# Design review: a minibinder against a tail terminator

The target was a tail terminator, a protein of the kind that caps a bacteriophage tail. The sequence used may represent only one domain of it.

Target sequence: MTAPTVARVLDALAQHLHDQDVATFQPDGVYPATVTRPAVYFGQLHDKPDTAVSINHYWTDPDTFTTVGSPLMRIQLRWRGDLDPRTVHTLADHAFERLHTQTPGPWPGGLRPQWVQRILVAPIEPDSNGRWMRCDSYEIRLNPGAETP

Starting binder, 80 residues: MKLKLYIMRLYDKDGNLIDERPVVFITSEKYPFTWEALQKVAEKFIAKGVSEVEFDGGVEVEDVDESDTDIYETKPEDDV

Here is the predicted structure of the unmutated complex.
């Protein structure tokens, strides 16, 4: 029994956003030029498709990522919309409705969030092509790694 | 040197607004505004028990009343 890796948690979050119809996630990171839901990336956004989100891990509580701990980490969801600033707000708010709860439900890969909480709302800003971006930060606590499927 | 003014809102775990104040970030060409700068400020409040921090605005200003406004820098504290 081992604590989940950060990469496993990020993959599970990406798939969860897909399963909740918030985003579209393809594990190979290849998307058509137009998508119905924002394309999911890790780290750096690509130029296309226009609507997208990147998942960026930025902090892990080292005392909790152990075989017996309740892992705690913080991530950013960096949304990109289109030329209408309301689009990026809608994308970010849709994720908030699915994530900001004490019991968001089981995630893919056998991970069981204890809670997920938004902790920062950053102001929007346009990218170099005028597409509006918004960064929301979330704190994720998982149930201890002793659980099995 | 540029000054960017935001409204910072602090919320408790029940979603209640517990504080709202103007904040200014001092930026420069070497250290322009980034989300990392907002995140570092927010984490100080999260560590003190605040549940959520929201920043709104982003208006460039020429001057601020330091007695009424929290001032932060995008320059990292360990860089001279």
């Amino acid at each position: 029994m081992t604590a989940p890796t950060v990469a496993r948690v990020l993959d599970a979050l990406a798939q969860h956003l897909h399963d909740q119809d918030v985003a579209t996630f393809q594990p190979d990171g290849v998307y058509p030029a137009t998508v119905t839901r924002p394309a999911v990336y890790f780290g750096q956004l690509h130029d296309k498709p226009d609507t997208a989100v990147s998942i960026n891990h930025y902090w892990t509580d080292p005392d909790t990522f152990t075989t017996v701990g309740s892992p705690l980490m913080r991530i950013q969801l960096r949304w990109r919309g289109d030329l209408d600033p309301r689009t990026v707000h809608t994308l970010a708010d849709h994720a908030f409705e699915r994530l900001h709860t004490q019991t968001p439900g089981p995630w893919p890969g056998g991970l069981r969030p204890q809670w997920v909480q938004r902790i920062l709302v950053a102001p929007i800003e346009p990218d170099s092509n005028g597409r509006w971006m918004r960064c929301d930060s979330y704190e994720i606590r998982l149930n201890p790694g002793a659980e099995t499927p | 040197m540029k000054l960017k003014l935001y409204i910072m809102r602090l919320y408790d775990k029940d979603g209640n607004l517990i504080d709202e104040r103007p904040v200014v970030f001092i930026t420069s060409e070497k250290y322009p505004f980034t989300w990392e700068a907002l995140q570092k400020v927010a984490e100080k409040f999260i560590a003190k028990g605040v549940s959520e921090v929201e920043f709104d605005g982003g208006v460039e200003v020429e001057d601020v009343d330091e007695s009424d406004t929290d001032i932060y820098e995008t320059k990292p504290e360990d860089d001279v």

The site lay on the target's β-strands, along the stretch from Gln117 to Pro123 and beside Tyr58, Gln76, Cys135 and Ser137. The starting binder paired its third strand with the backbone of target Ile119 and Val121, and laid its first helix across the neighbouring side chains. All structures were predicted, and every verdict on binding was computed from them rather than measured.

## 1. A42Q and E52K

Binder Ala42, in the helix, rested on target Leu120, while Glu52, in the third strand, formed a salt bridge with target Arg118 and touched Ile119. The predicted effect of A42Q and E52K on binding was negative.

The binder adopted a different pose, with Gln42 grazing target Val68 and Ser70, and Lys52 against Pro144. Crowding at Leu120 or repulsion from Arg118 could have displaced it.

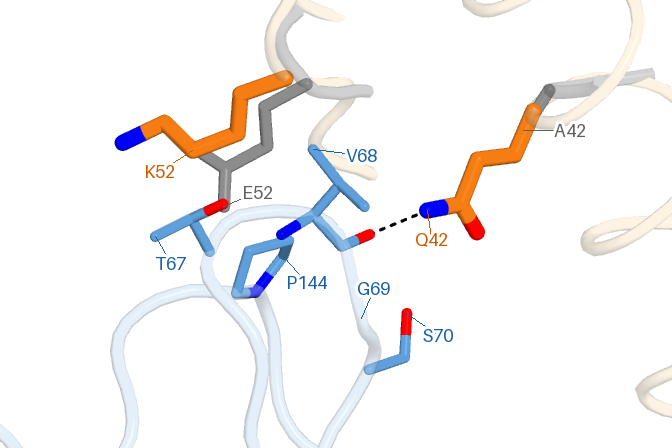
E52K and A42Q near target Val68, Ser70 and Pro144, with the old binder laid onto the new pose (old side chains gray, new ones orange, target residues blue). In every panel, a dashed line is a polar contact in that particular model; some don't hold up in repeat predictions, and the text doesn't count them.

## 2. F33Y and Q39F

Binder Phe33, in a loop, only brushed target Glu125. Gln39, in the helix, lay against target Tyr58 and Leu120 and hydrogen-bonded to Gln76 and Ser137. Grafting F33Y and Q39F onto the running best greatly loosened its predicted grip.

No reliable pose emerged. A rigid ring may have been too bulky at position 39, although the loop mutation could also have contributed.

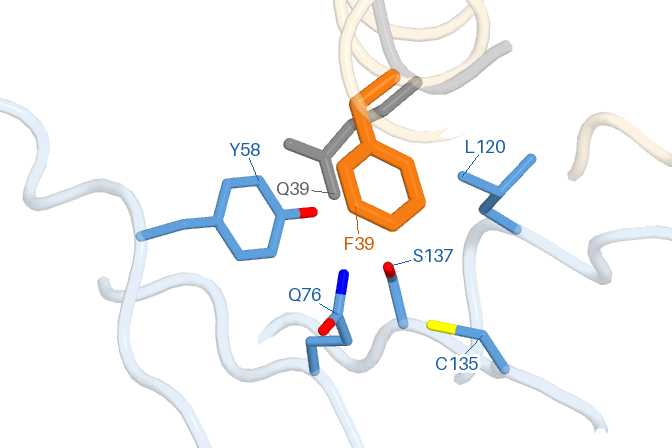
Q39F with target Tyr58, Gln76, Leu120 and Ser137.

## 3. Y6D and E43P

Binder Tyr6, in the first strand, sat on target Pro123, and helix residue Glu43 lightly touched target Tyr58 and Arg74. With Y6D and E43P, the modelled hold became far looser.

The binder could not be placed with confidence. Aspartate removed a ring suited to lying against proline, and a proline within a helix tends to disrupt it, so either mutation might have been responsible.

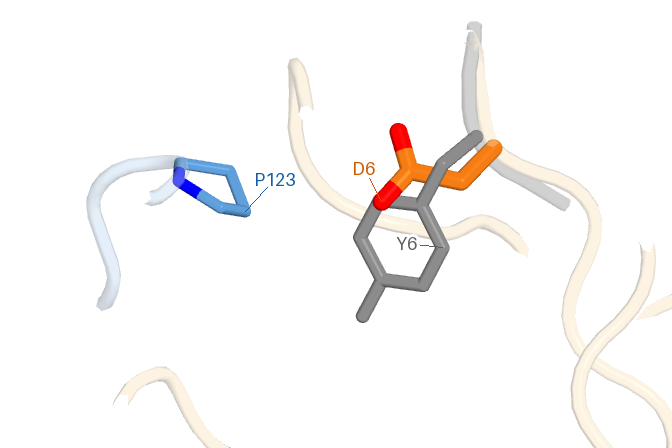
Y6D beside target Pro123, with the variant laid onto the earlier pose.

## 4. F55R

Binder Phe55, in the third strand, lay on target Leu120 and Pro123 and made backbone hydrogen bonding with Val121. Following F55R, the binder was expected to bind far less tightly.

Its position on the target became uncertain. This lone mutation suggested that a flexible, charged side chain could not replace the phenyl ring on this nonpolar patch.

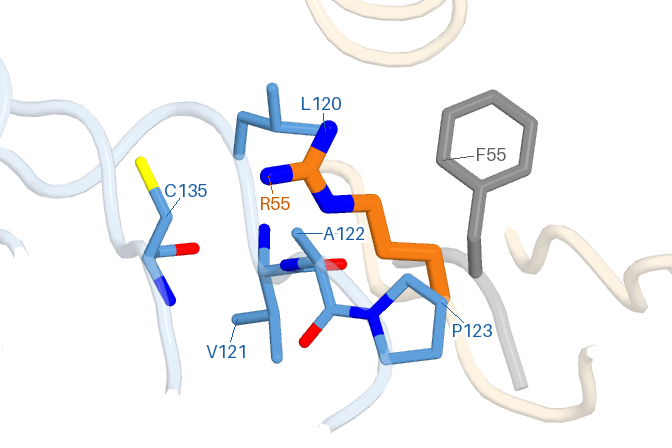
F55R near target Leu120, Val121 and Pro123, with the variant laid onto the earlier pose.

## 5. A42M and F55N

Binder Ala42 and Phe55 both touched target Leu120, from the helix and the strand respectively. Together, A42M and F55N were predicted to be strongly destabilizing for binding.

Again there was no dependable pose. Asparagine probably offered too little nonpolar surface, and methionine may have crowded the space that alanine had occupied.

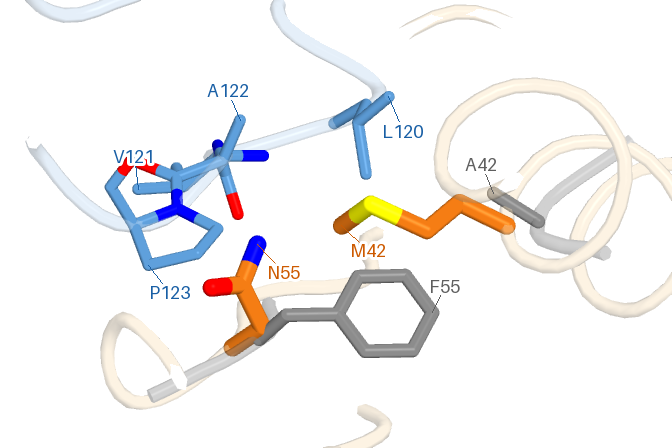
F55N and A42M near target Leu120 and Pro123, with the variant laid onto the earlier pose.

## 6. E54L and F55W

Binder Glu54 leaned on target Val121, next to the contact between Phe55 and target Leu120 and Pro123. Predicted affinity with E54L and F55W was severely compromised.

The prediction settled on no convincing complex. Tryptophan kept position 55 aromatic but may have been too large, though its effect could not be separated from that of E54L.

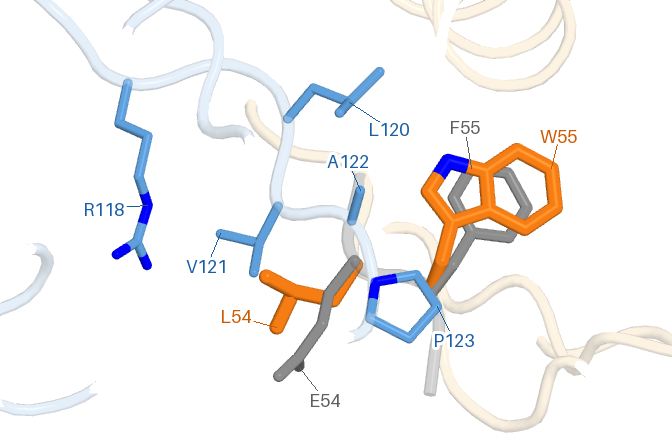
F55W and E54L with target Arg118, Leu120, Val121 and Pro123.

## 7. E52P and V53L

Binder Glu52 paired with target Arg118. Val53 touched target Leu120 and hydrogen-bonded through its backbone to Ile119 and Val121. The computed effect of E52P and V53L on binding was strongly negative.

No trustworthy pose remained. Proline fits poorly in most strands and leucine favors them less than valine does, so the pairing with the target may have been distorted.

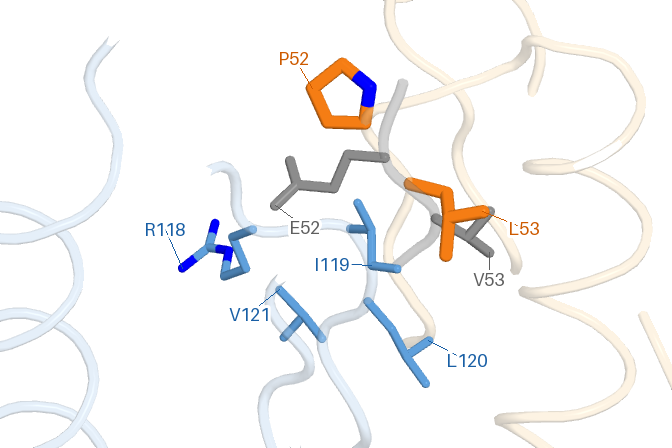
V53L and E52P along target Arg118 to Val121, with the variant laid onto the earlier pose.

## 8. E52D and F55L

Binder Glu52 contacted target Arg118 and Ile119, while Phe55 covered target Leu120 and Pro123. Adding E52D and F55L to the running best sharply weakened its predicted grip.

Both mutations looked conservative, yet the pose became unreliable. Aspartate keeps the charge but has less reach and suits strands poorly, and leucine lacks the broad face of a ring. Either difference could have mattered.

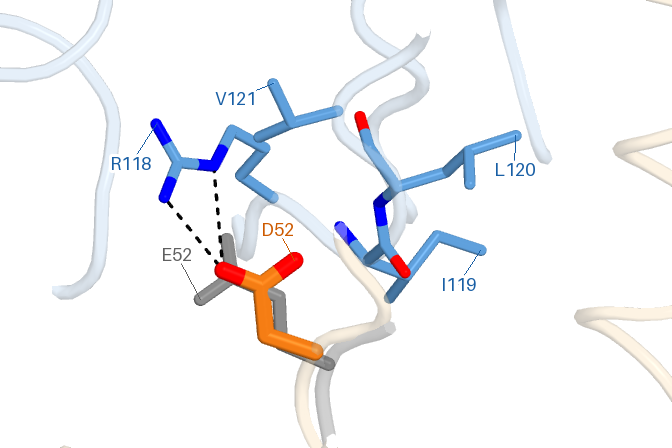
E52D with target Arg118, Ile119, Leu120 and Val121.

## 9. S51W and E52H

Binder Ser51, in the third strand, hydrogen-bonded to target Gln117, beside the salt bridge from Glu52 to target Arg118. S51W and E52H left the modelled hold much looser.

The binder had no well-defined placement. Adjacent rings may have been hard to accommodate here, and they also displaced the original polar side chains.

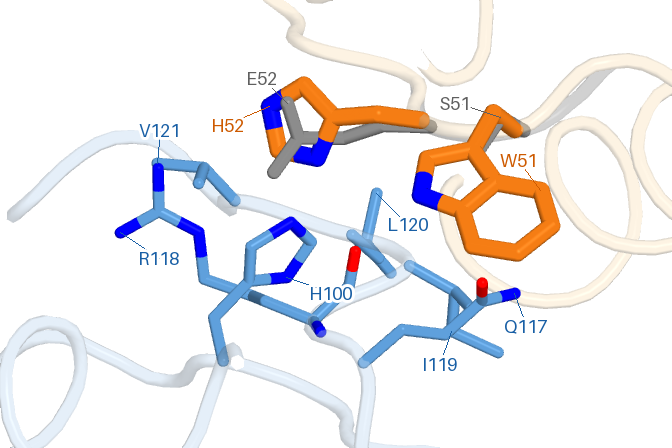
E52H and S51W near target His100, Gln117, Arg118 and Ile119.

## 10. E43D and F55E

Binder Glu43 made only glancing contact with target Tyr58 and Arg74, whereas Phe55 sat against target Leu120 and Pro123. After E43D and F55E, binding was expected to be far weaker.

No credible pose was found. A charge on the nonpolar patch was the likelier cause, by analogy with F55R, but E43D was not tested alone.

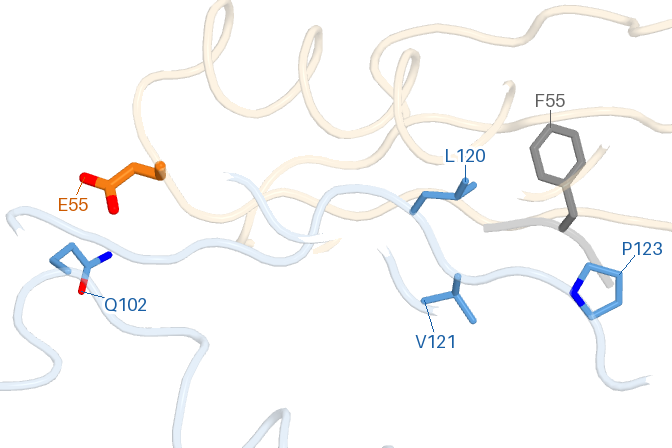
F55E near target Leu120, Val121 and Pro123, with the variant laid onto the earlier pose.

## 11. Q39V

Binder Gln39 reached from the helix to target Tyr58 and Leu120, with hydrogen bonds to Gln76 and Ser137. Q39V was predicted to be stabilizing for binding, and the variant became the running best.

Val39 touched only target Tyr58. Binder Trp35 meanwhile left target Arg78, Ala122 and Met133 for Tyr58 and Gln76. The smaller side chain probably made room for that shift, which would also fit the poor result when phenylalanine occupied position 39. Glutamine's hydrogen bonds were dispensable in the prediction.

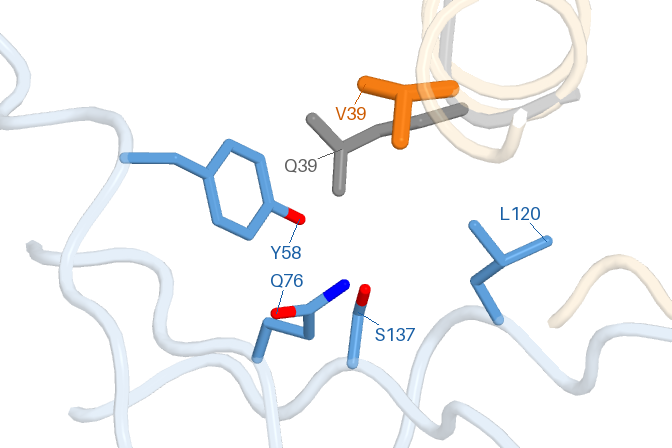
Q39V with target Tyr58, Gln76, Leu120 and Ser137.

## 12. E43W and S51D

In the new running best, binder Glu43 formed a salt bridge with target Arg74, and Ser51 only skimmed target Gln117, Arg118 and Ile119. With E43W and S51D, computed affinity was badly compromised.

Trp43 lay against target Tyr58, Trp59 and Arg74, and Asp51 made a backbone hydrogen bond to Gln117. The salt bridge was gone, but the contacts did not clearly explain so large a decline.

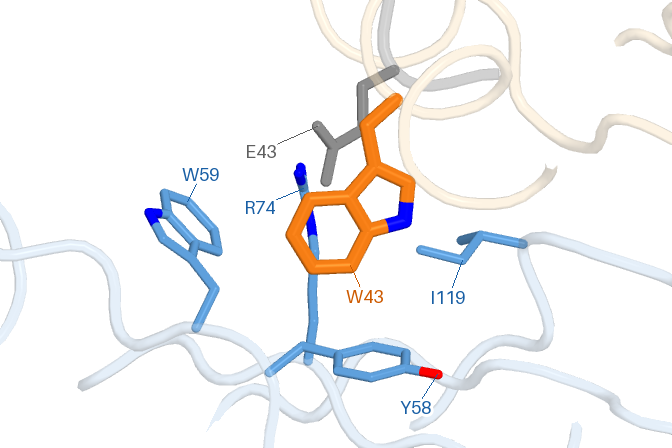
E43W with target Tyr58, Trp59, Arg74 and Ile119.

## 13. W35Y and I46W

Binder Trp35 rested on target Tyr58, Gln76 and Cys135, and Ile46, farther along the helix, touched target Ile119. The predicted effect of W35Y and I46W on binding was positive, and both were carried forward.

Tyr35 nestled among target Gln76, Leu120, Ala122 and Cys135, hydrogen-bonding to the side chain and backbone of Ser137. Trp46 spread over target Arg74, Ile119 and Leu120 and hydrogen-bonded to the Ile119 backbone. Each ring thus combined packing with a polar anchor, a plausible source of the gain, though neither could be credited alone. The salt bridge from binder Glu43 to target Arg74 disappeared here too, so it seemed inessential.

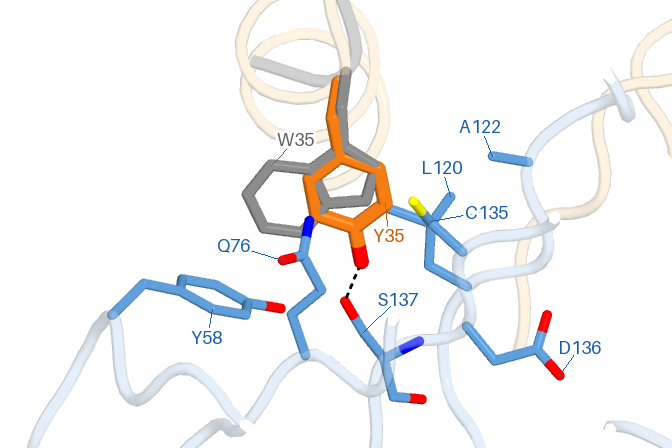
W35Y with target Gln76, Leu120, Ala122, Cys135 and Ser137.

## 14. S51A

Binder Ser51 was still only brushing target Gln117, Arg118 and Ile119. Grafting S51A onto the running best left its predicted grip about the same, and serine was retained.

Ala51 made faint contact with target Arg118 and Ile119. The serine hydroxyl apparently contributed little in this design.

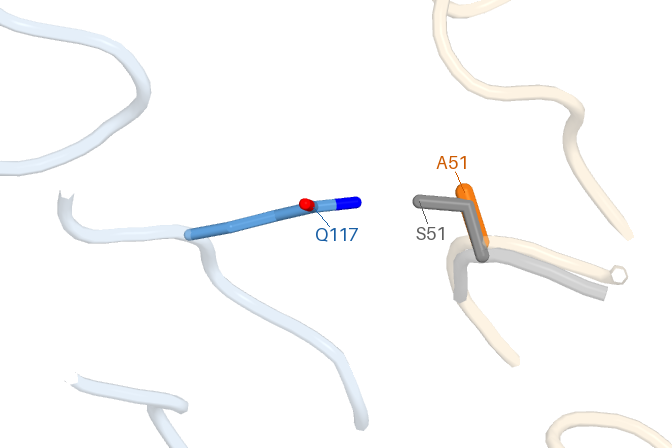
S51A beside target Gln117.

## 15. Y35W and E52I

Binder Tyr35 hydrogen-bonded to target Ser137 and sat among Gln76, Leu120, Ala122 and Cys135. Glu52 touched target Ile119 and kept its salt bridge with Arg118. With Y35W and E52I, the modelled hold was neither appreciably tighter nor looser, so the running best stood.

Trp35 covered much the same surface, adding target Tyr58 but losing the hydrogen bonds. Ile52 lay against target His100 and Ile119. Both mutations may have been harmless, or one may have offset the other.

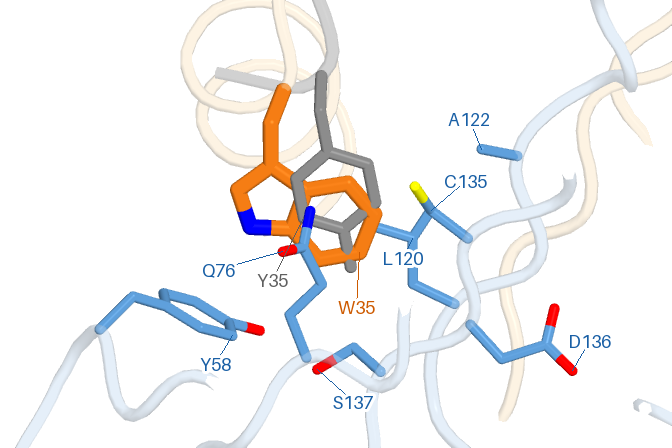
Y35W with target Tyr58, Gln76, Leu120, Ala122, Cys135 and Ser137.

## 16. A37S and E52L

Binder Ala37, in the helix, had no consistent contact with the target, while Glu52 met target Arg118 and Ile119. Following A37S and E52L, the binder was expected to bind more tightly, and it became the running best.

Ser37 likewise made no lasting contact. Leu52 gave up the salt bridge and settled on target Ile119 and Leu120. That nonpolar packing was the more evident explanation, although an indirect effect of A37S could not be excluded.

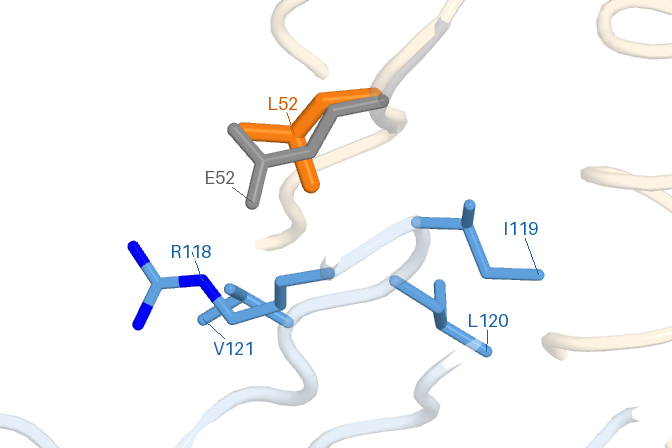
E52L with target Arg118, Ile119, Leu120 and Val121.

## 17. F55L

Binder Phe55 now lay on target Leu120, its backbone still paired with Val121. F55L was predicted to be strongly destabilizing for binding and was not kept.

Leu55 preserved the backbone pairing and touched target Pro123, but lost Leu120. Nonpolar character alone therefore seemed insufficient, and the size and flat shape of phenylalanine probably mattered. This mutation might also have accounted for the result in step 8.

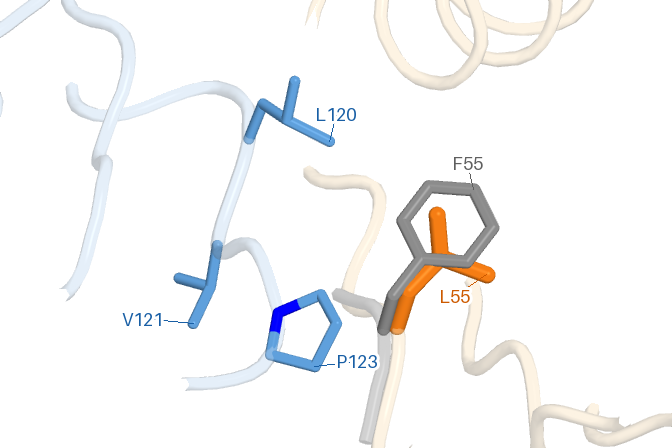
F55L with target Leu120, Val121 and Pro123.

## The best design and what the target wanted

The best design came from step 16 and carried W35Y, A37S, Q39V, I46W and E52L. Its interface was modelled with confidence, and its predicted binding was far better than that of the starting binder.

Final binder: MKLKLYIMRLYDKDGNLIDERPVVFITSEKYPFTYESLVKVAEKFWAKGVSLVEFDGGVEVEDVDESDTDIYETKPEDDV

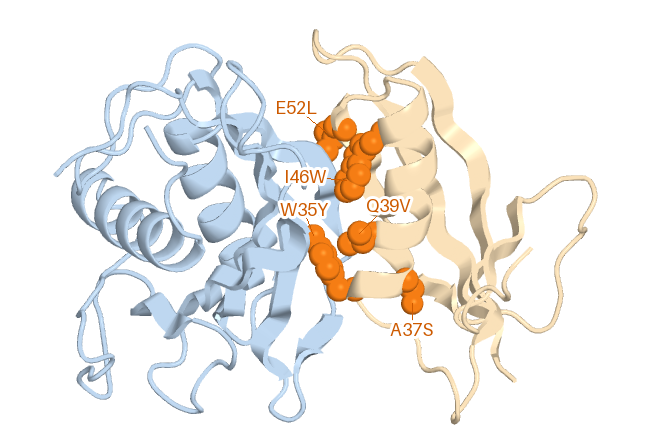
The final complex, with the target pale blue, the binder pale orange and the side chains that differ from the start as orange spheres.

The predictions favored a binder strand paired with target Ile119 and Val121 through the backbones of Val53 and Phe55, with nonpolar side chains gathered around target Leu120. Phenylalanine was the preferred residue at binder position 55, where every variant carrying a replacement fared far worse. Leucine appeared to suit position 52, and the salt bridge to target Arg118 was not required. Position 51 accepted serine or alanine, although the final model showed Ser51 hydrogen-bonded to target Gln117.

On the binder helix, the predictions favored a small nonpolar residue at 39 against target Tyr58, together with aromatic residues able to hydrogen-bond: tyrosine at 35 for target Ser137, and tryptophan at 46 for the Ile119 backbone. Binder Tyr6 on target Pro123, Leu38 on Ala122 and Glu54 on Val121 completed the interface.

The clearest thing to avoid was replacing binder Phe55, even with leucine. On the weaker evidence of paired mutations, the predictions also argued against bulk at binder positions 39, 42 and 51, lysine at 52, and proline within the contacting helix or strand.